# Designing a minibinder against a Trifolium DOMON domain

How does a small helical protein hold on to a surface where charged, polar and greasy groups lie side by side? A polar group that gives up its water needs a partner, and a nonpolar group needs a snug fit. This is the problem posed by a site of strands and loops on a DOMON domain-containing protein from Trifolium. All structures and binding effects described here are computed, and none is measured.

Target sequence: MVSNMLRLVLCLLVLNSLHLTSSAQRCKEYHFPAHKVYDNCKDLPRLSSFLHWTYSEATGNLDIAFRHTEIASNRWVAWAINPKNNTNNAMIGAQALVAIPQSNGNAKVYTSSITSYDINLKNRSNIIYDYIGLISTYQNSEVVIYATLTLPIGTKSLVHLWQDGPLVASVPQKHELDYAHLHSKEVLHLV

Starting binder sequence: MDPALMAEYLAAKAEDRRLRALLERRPGWAPGPPLTDEEFAETQREQDANEERIRELIRQADRSA

Modelled complex:
């Protein structure tokens, strides 16, 4: 009798705790596998996205995890940088990392250098930055893109862009033209 | 950065590019015959070890900065 009442109370406390956790999502509460920790993170203003990063000024290495949450498996996801100092026309010259969800908890990831507004993310192309550790996952409706990009020594800021769009027969198609998809870019201050 | 540390770092980065080029031999990505399954597994192990080396060299550079 008392045990059943205690079980009910514990169940209600767990449900309430889950509700509070889901209503207070912030990047600092996120824990990566294998105890990976980044020095910095930011809740990005659009597309349910987050950036985590560690910047080595001595080597120019920018170590990132970009997270796009609440994404269906029939969509591509991208994170990109541009060495510009403002967001105007920042898609042109963007150096992108493109992820395509796969079954089994993985995502296919590849580089793409964007040269026009007629964006062709179907084909891999080289980016201007050297990099290591380019991998991506898709679990719990979340894409994560991991990479370490080597920037020019002395880089203090950059423009970054994030995006998602539809897949048709596993081929990336142009993203939607709503406000959120058109404005998912900002200046990132590394120092 | 200490010049000797820089030389080791640049050498490890060059090795990363070499190993990545081998692992990326696939139709539509990079030219050349794909690695066999055994060659791919060995090359991947070399790449994983070299990535760990690069991350350690970055940490050393940060400590001496």
């Amino acid at each position: 009798m008392v045990s059943n009442m205690l079980r009910l109370v514990l169940c209600l406390l767990v449900l309430n705790s889950l509700h509070l956790t889901s209503s207070a999502q912030r990047c600092k509460e996120y824990h990566f596998p294998a105890h990976k920790v980044y020095d910095n993170c930011k809740d990005l203003p659009r597309l349910s996205s987050f950036l985590h990063w560690t910047y080595s000024e001595a080597t120019g290495n920018l170590d990132i995890a970009f997270r796009h949450t609440e994404i269906a498996s029939n969509r591509w996801v991208a994170w990109a940088i541009n060495p510009k100092n403002n967001t105007n026309n920042a898609m042109i010259g963007a150096q992108a990392l493109v992820a395509i969800p796969q079954s089994n908890g993985n995502a296919k990831v590849y580089t793409s250098s964007i040269t026009s507004y007629d964006i062709n993310l179907k084909n891999r192309s080289n980016i201007i930055y050297d990099y290591i550790g380019l991998i991506s996952t898709y679990q719990n409706s979340e894409v994560v893109i991991y990479a370490t990009l080597t920037l020019p020594i002395g880089t203090k800021s950059l423009v970054h862009l994030w995006q998602d769009g539809p897949l048709v027969a596993s081929v990336p198609q142009k993203h939607e033209l709503d406000y959120a998809h058109l404005h998912s870019k900002e200046v990132l201050h590394l120092v | 950065m200490d010049p000797a540390l820089m030389a080791e770092y640049l050498a490890a980065k060059a090795e990363d590019r070499r190993l990545r080029a081998l692992l990326e031999r696939r139709p539509g990505w990079a030219p050349g015959p794909p690695l066999t399954d055994e060659e791919f597994a060995e090359t991947q192990r070399e790449q994983d070890a070299n990535e760990e080396r690069i991350r350690e060299l970055i940490r050393q550079a940060d400590r001496s900065a």

The binder has 65 residues, with two helices joined by a loop. Each variant is made from, and compared with, the best design so far, called the template. Swaps always refer to the binder.

## The polar face of helix 1

Q: Binder E24 forms a salt bridge with target R124, while binder A61 grazes target A58 and T59. How should the E24F, A61D variant rank against the template in predicted binding?

A: Far below it, with no reliable bound structure. Phenylalanine cannot form the salt bridge, and aspartate brings a charge to a spot with no evident partner. Either swap could be responsible.

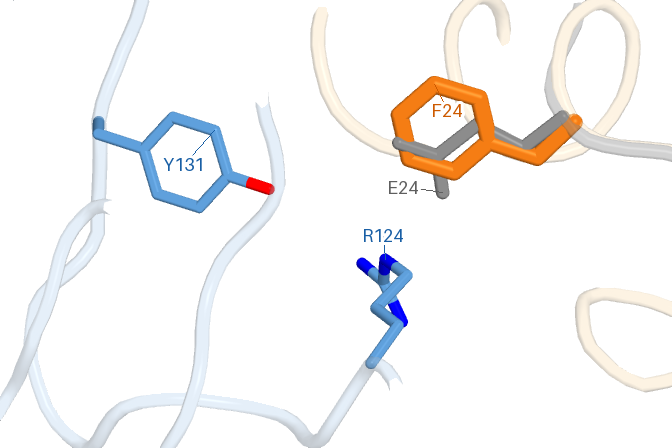
E24F is overlaid on the template's pose near target R124 and Y131, with the old side chain gray, the new one orange and target residues blue, as in all close-ups. In every panel, a dashed line is a polar contact in that particular model; the text follows the consensus of the predictions, so the two can differ.

Q: Binder R20 pairs with target D130, rests against target Y131 and hydrogen-bonds to its backbone. Binder E24 pairs with target R124. Is predicted binding gained or reduced with R20Q and E24R?

A: Reduced. Q20 keeps the backbone hydrogen bond and R24 finds one to target N126, but both salt bridges disappear. Binder R26 also sits near the like-charged target R124. Hydrogen bonds alone seem a poor substitute for matched charges here.

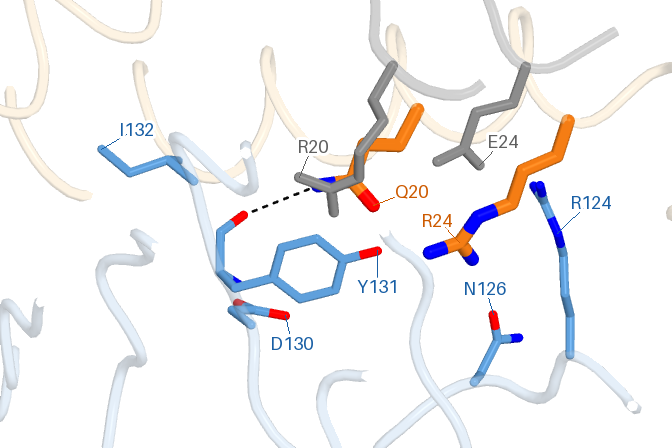
R20Q and E24R are shown with target R124, N126, D130 and Y131.

Q: Binder R20 engages target D130 and Y131, and binder D62 hydrogen-bonds to target S56. Is the R20L, D62M variant a predicted gain, a loss or neutral?

A: A large loss. The binder adopts another pose, with L20 against target R124, S125 and N126, and M62 without a lasting partner. Removing polar links from both helices may leave too little to fix the original orientation.

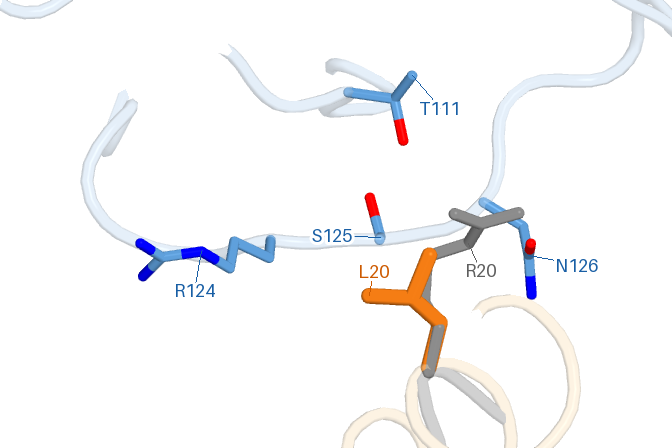
R20L is shown near target R124, S125 and N126, with the template overlaid on the variant's pose.

Q: Binder K13 lies against target D130, forms a salt bridge with it and hydrogen-bonds to target T150. Is the K13M variant expected to gain or lose affinity?

A: It is expected to lose a great deal, and no dependable pose emerges. Methionine has roughly the reach of lysine but lacks its ammonium group, so the charged tip probably matters more than the shape.

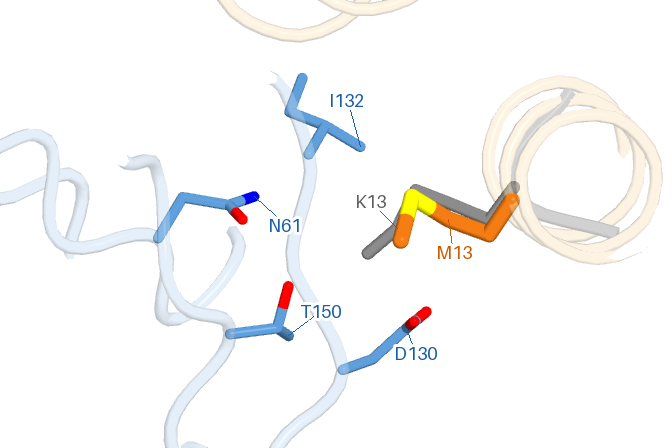
K13M is overlaid on the template's pose near target N61, D130, I132 and T150.

Q: Does R20W, replacing the arginine that meets target D130 and Y131, improve predicted recognition?

A: No, it worsens sharply, and the binder's placement becomes uncertain. Tryptophan could in principle pack against tyrosine, but it is rigid, bulky and uncharged. This lone swap suggests that an aromatic ring cannot stand in for arginine's polar contacts.

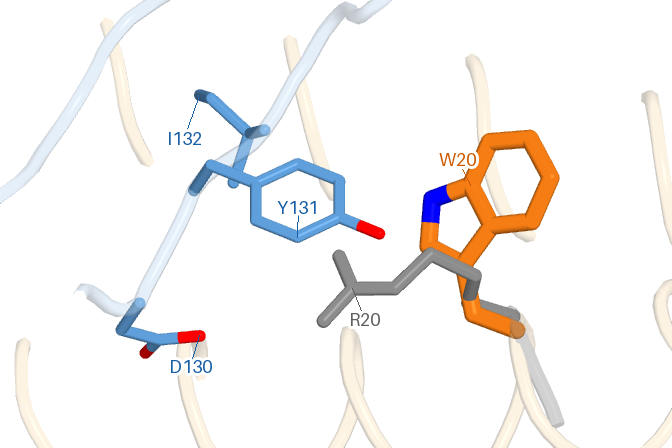
R20W is overlaid on the template's pose near target D130, Y131 and I132.

## Helix 2 and the edge near target T59

Q: Binder N50 has no regular contact with the target, and binder A61 only brushes target A58 and T59. Where should the N50A, A61L variant rank in predicted binding?

A: Above the template, and both swaps carry forward. L61 packs against target T59, which binder I58 now leaves, and binder W29 adds contact with target K108. A50 stays out of contact. Leucine plausibly fills space that alanine cannot reach, while alanine at position 50 may steady the helix. The credit cannot be divided.

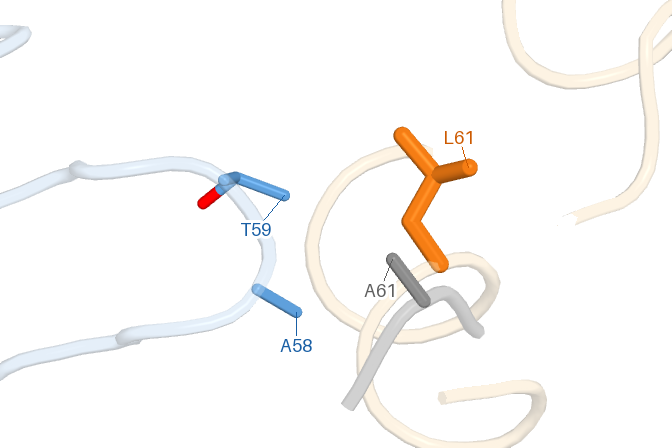
A61L is shown beside target A58 and T59.

Q: Binder Q60 makes no lasting contact with the target. Is predicted binding gained or reduced with Q60E?

A: Neither; it is about the same, and the template stays. E60 finds no partner either, so its charge presumably lies too far from the target to matter.

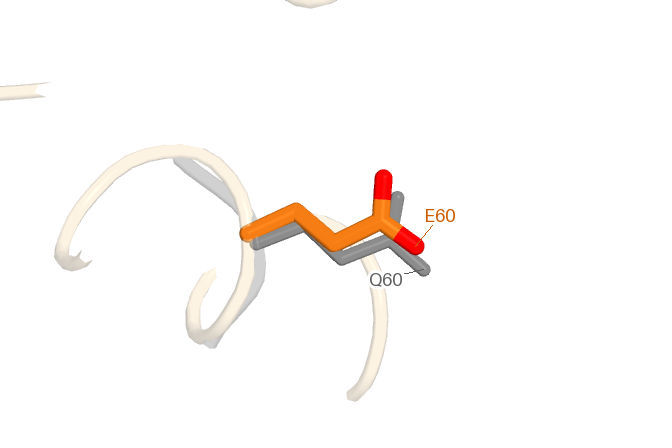
Q60E is shown with no target residue close enough to draw.

## Charged side chains on both helices

Q: In the template carrying N50A and A61L, binder K13 still meets target D130 and T150. Is K13M in this background a predicted gain, a loss or neutral?

A: A loss. The pose changes, and M13 settles against target I132 and G133. Methionine finds a nonpolar neighbour, but that apparently does not repay the missing salt bridge and hydrogen bond. Both backgrounds therefore favor lysine.

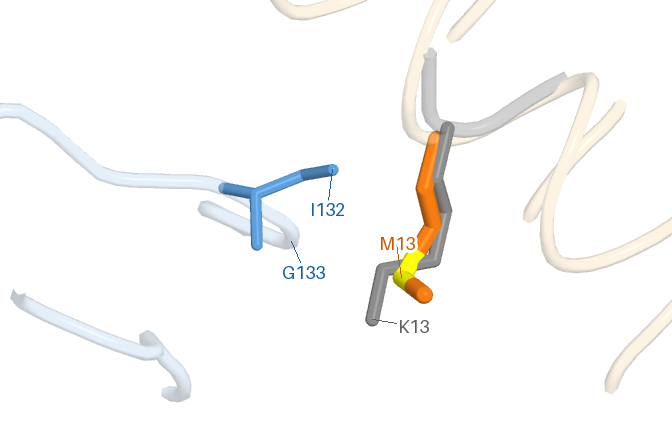
K13M is shown near target I132 and G133, with the template overlaid on the variant's pose.

Q: Binder R17 forms a salt bridge with target D130, and binder E24 both packs and pairs with target R124. Is the R17F, E24L variant expected to gain or lose affinity?

A: A heavy loss is expected, with no trustworthy bound arrangement. Two charged target groups would now face hydrocarbon, which likely makes shedding their water costly. Each swap's share is unknown.

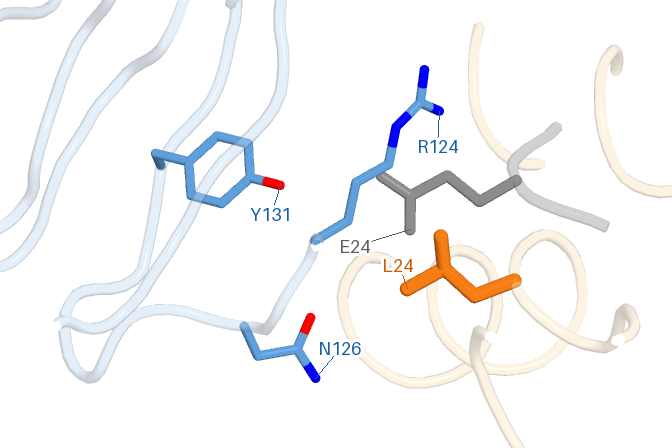
E24L is shown with target R124, N126 and Y131.

Q: Binder E51 packs against target I132 and hydrogen-bonds to the backbone of target G133. Binder R55 lightly touches both. Do E51Q and R55D improve predicted recognition?

A: No, it becomes much worse, and the complex cannot be placed with confidence. Glutamine may accept the backbone hydrogen bond less well, and the short, charged aspartate may suit the isoleucine poorly. Binder positions 51 and 55 are also one turn apart, so a helix-stabilizing charge pair could be lost.

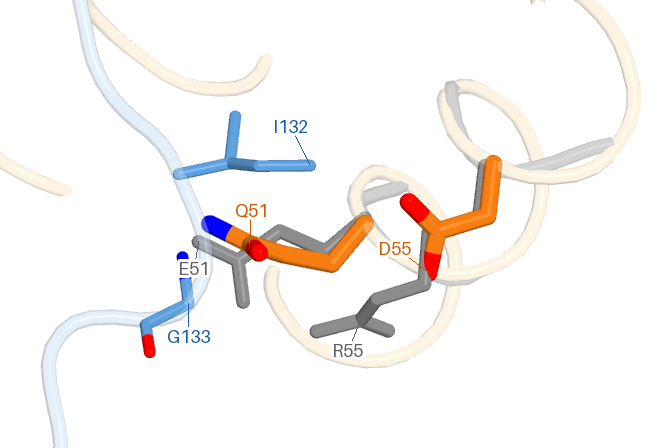
E51Q and R55D are overlaid on the template's pose near target I132 and G133.

Q: Binder K13 engages target D130 and T150, while binder R20 packs against target Y131 and hydrogen-bonds to its backbone. How should the K13A, R20Y variant rank in predicted binding?

A: Far below the template, without a credible pose. Alanine cannot reach lysine's partners, and tyrosine probably cannot reproduce arginine's geometry. Two positive charges also vanish from the neighbourhood of target D130.

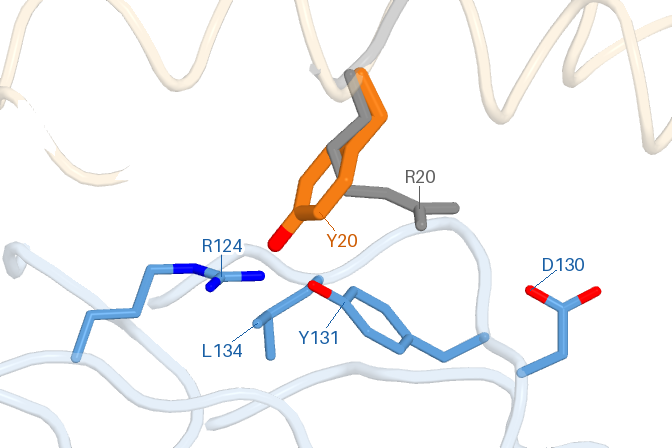
R20Y is overlaid on the template's pose near target R124, D130 and Y131.

## The amino terminus and the loop around target I132

Q: Binder M1 skims target A58, and binder A12 has no steady partner on the target. Is predicted binding gained or reduced with M1V and A12L?

A: Gained, and both swaps join the template. Neither V1 nor L12 holds a contact with the target, so the contacts do not explain the result. An effect on the binder's own packing is possible.

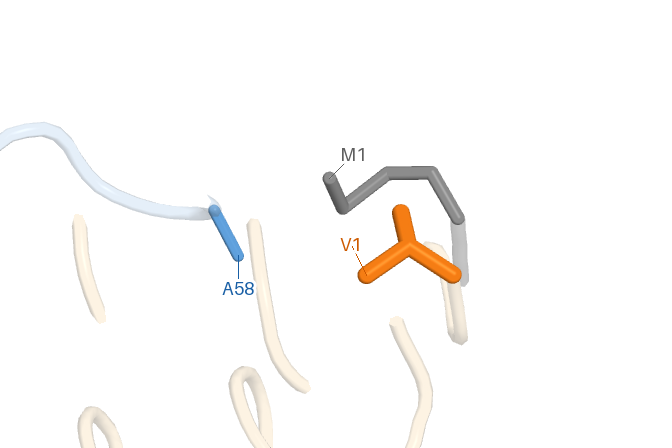
M1V is shown near target A58.

Q: Binder K13 links target D130 and T150. Binder R20 pairs with target D130, and packs and hydrogen-bonds with target Y131. Is the K13R, R20G variant a predicted gain, a loss or neutral?

A: A large loss. R13 hydrogen-bonds to target N61 and T150 but makes no salt bridge with D130, and G20 loses steady contact. Keeping a charge does not guarantee keeping its partner. Glycine may also loosen the helix, so this pair says little about K13R alone.

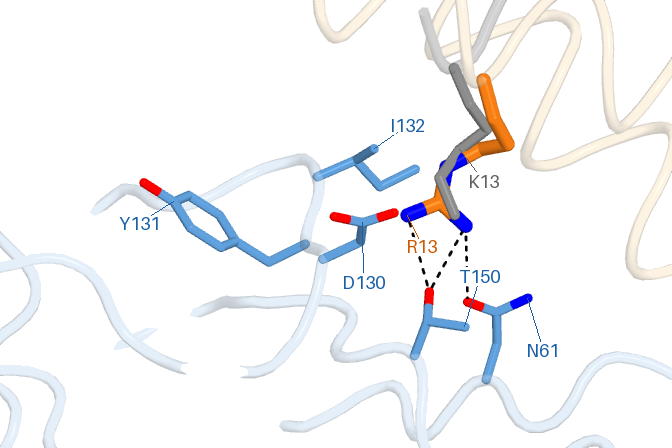
K13R is shown with target N61, D130 and T150.

Q: Binder D16 makes only glancing contact with target Y131 and I132. Is the D16H variant expected to gain or lose affinity?

A: It is expected to gain, and it becomes the template. H16 packs against target I132, and binder R55 now does too. A mostly neutral ring likely suits isoleucine better than a carboxylate does. The swap also removes a negative charge that, in the starting design, lies near target D130.

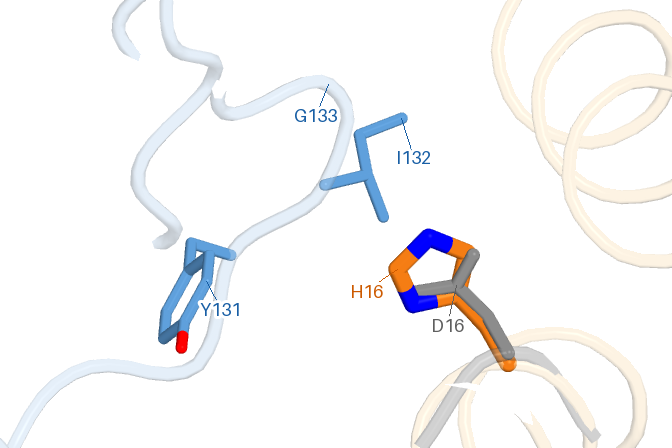
D16H is shown beside target Y131, I132 and G133.

Q: Binder E51 contacts target I132 and the backbone of G133, and binder I58 packs against target N61. Do E51L and I58S improve predicted recognition?

A: No, it falls steeply. L51 still packs against I132 but cannot make the backbone hydrogen bond, and S58 hardly reaches N61. Binder Y9 picks up target T59, while binder K13 and E24 lose their packing against target D130 and R124, respectively. Binder R20 no longer sits close to the like-charged R124. The weakened grip of helix 2 seems to disturb helix 1 as well.

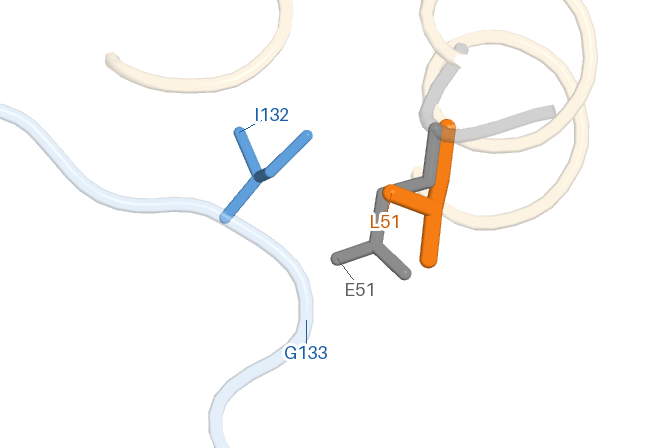
E51L is shown beside target I132 and G133.

## The whole interface

The best design carries M1V, A12L, D16H, N50A and A61L. It has a confidently modelled interface and is predicted to bind far better than the starting design.

Final binder sequence: VDPALMAEYLALKAEHRRLRALLERRPGWAPGPPLTDEEFAETQREQDAAEERIRELIRQLDRSA

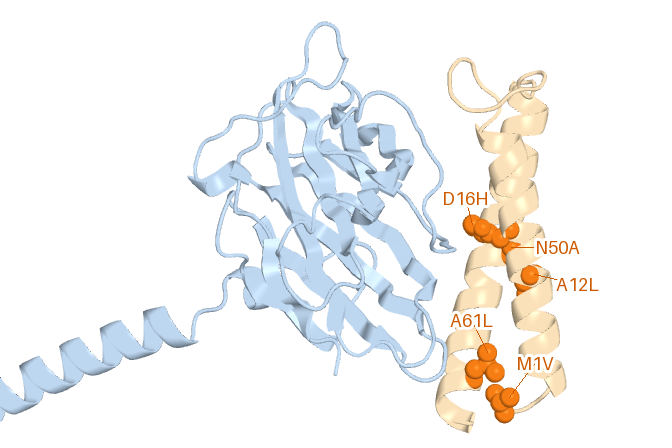
The final complex shows the target in pale blue, the binder in pale orange and the side chains that differ from the start as orange spheres.

The predictions favor a positive cluster of binder K13, R17 and R20 around target D130, with binder E24 opposite target R124. The evidence is clearest for lysine at 13 and arginine at 20, since positions 17 and 24 change only alongside others.

Around target I132, they favor side chains with packing surface: binder H16, E51, I54 and R55, with E51 also bonding to the target backbone. Binder I58 and L61 supply nonpolar bulk against target N61 and T59. Binder W29 rests on target K108, Y110 and R124, while binder Y9 and D62 hydrogen-bond to target N61 and S56, though none of these three is tested alone.

The predictions disfavor trading salt bridges for hydrophobic or aromatic bulk, and they disfavor the variants that reverse a charge at 24 or 55 or shrink I58. They favor keeping the charge network intact and adding packing where a small side chain only just reaches the target.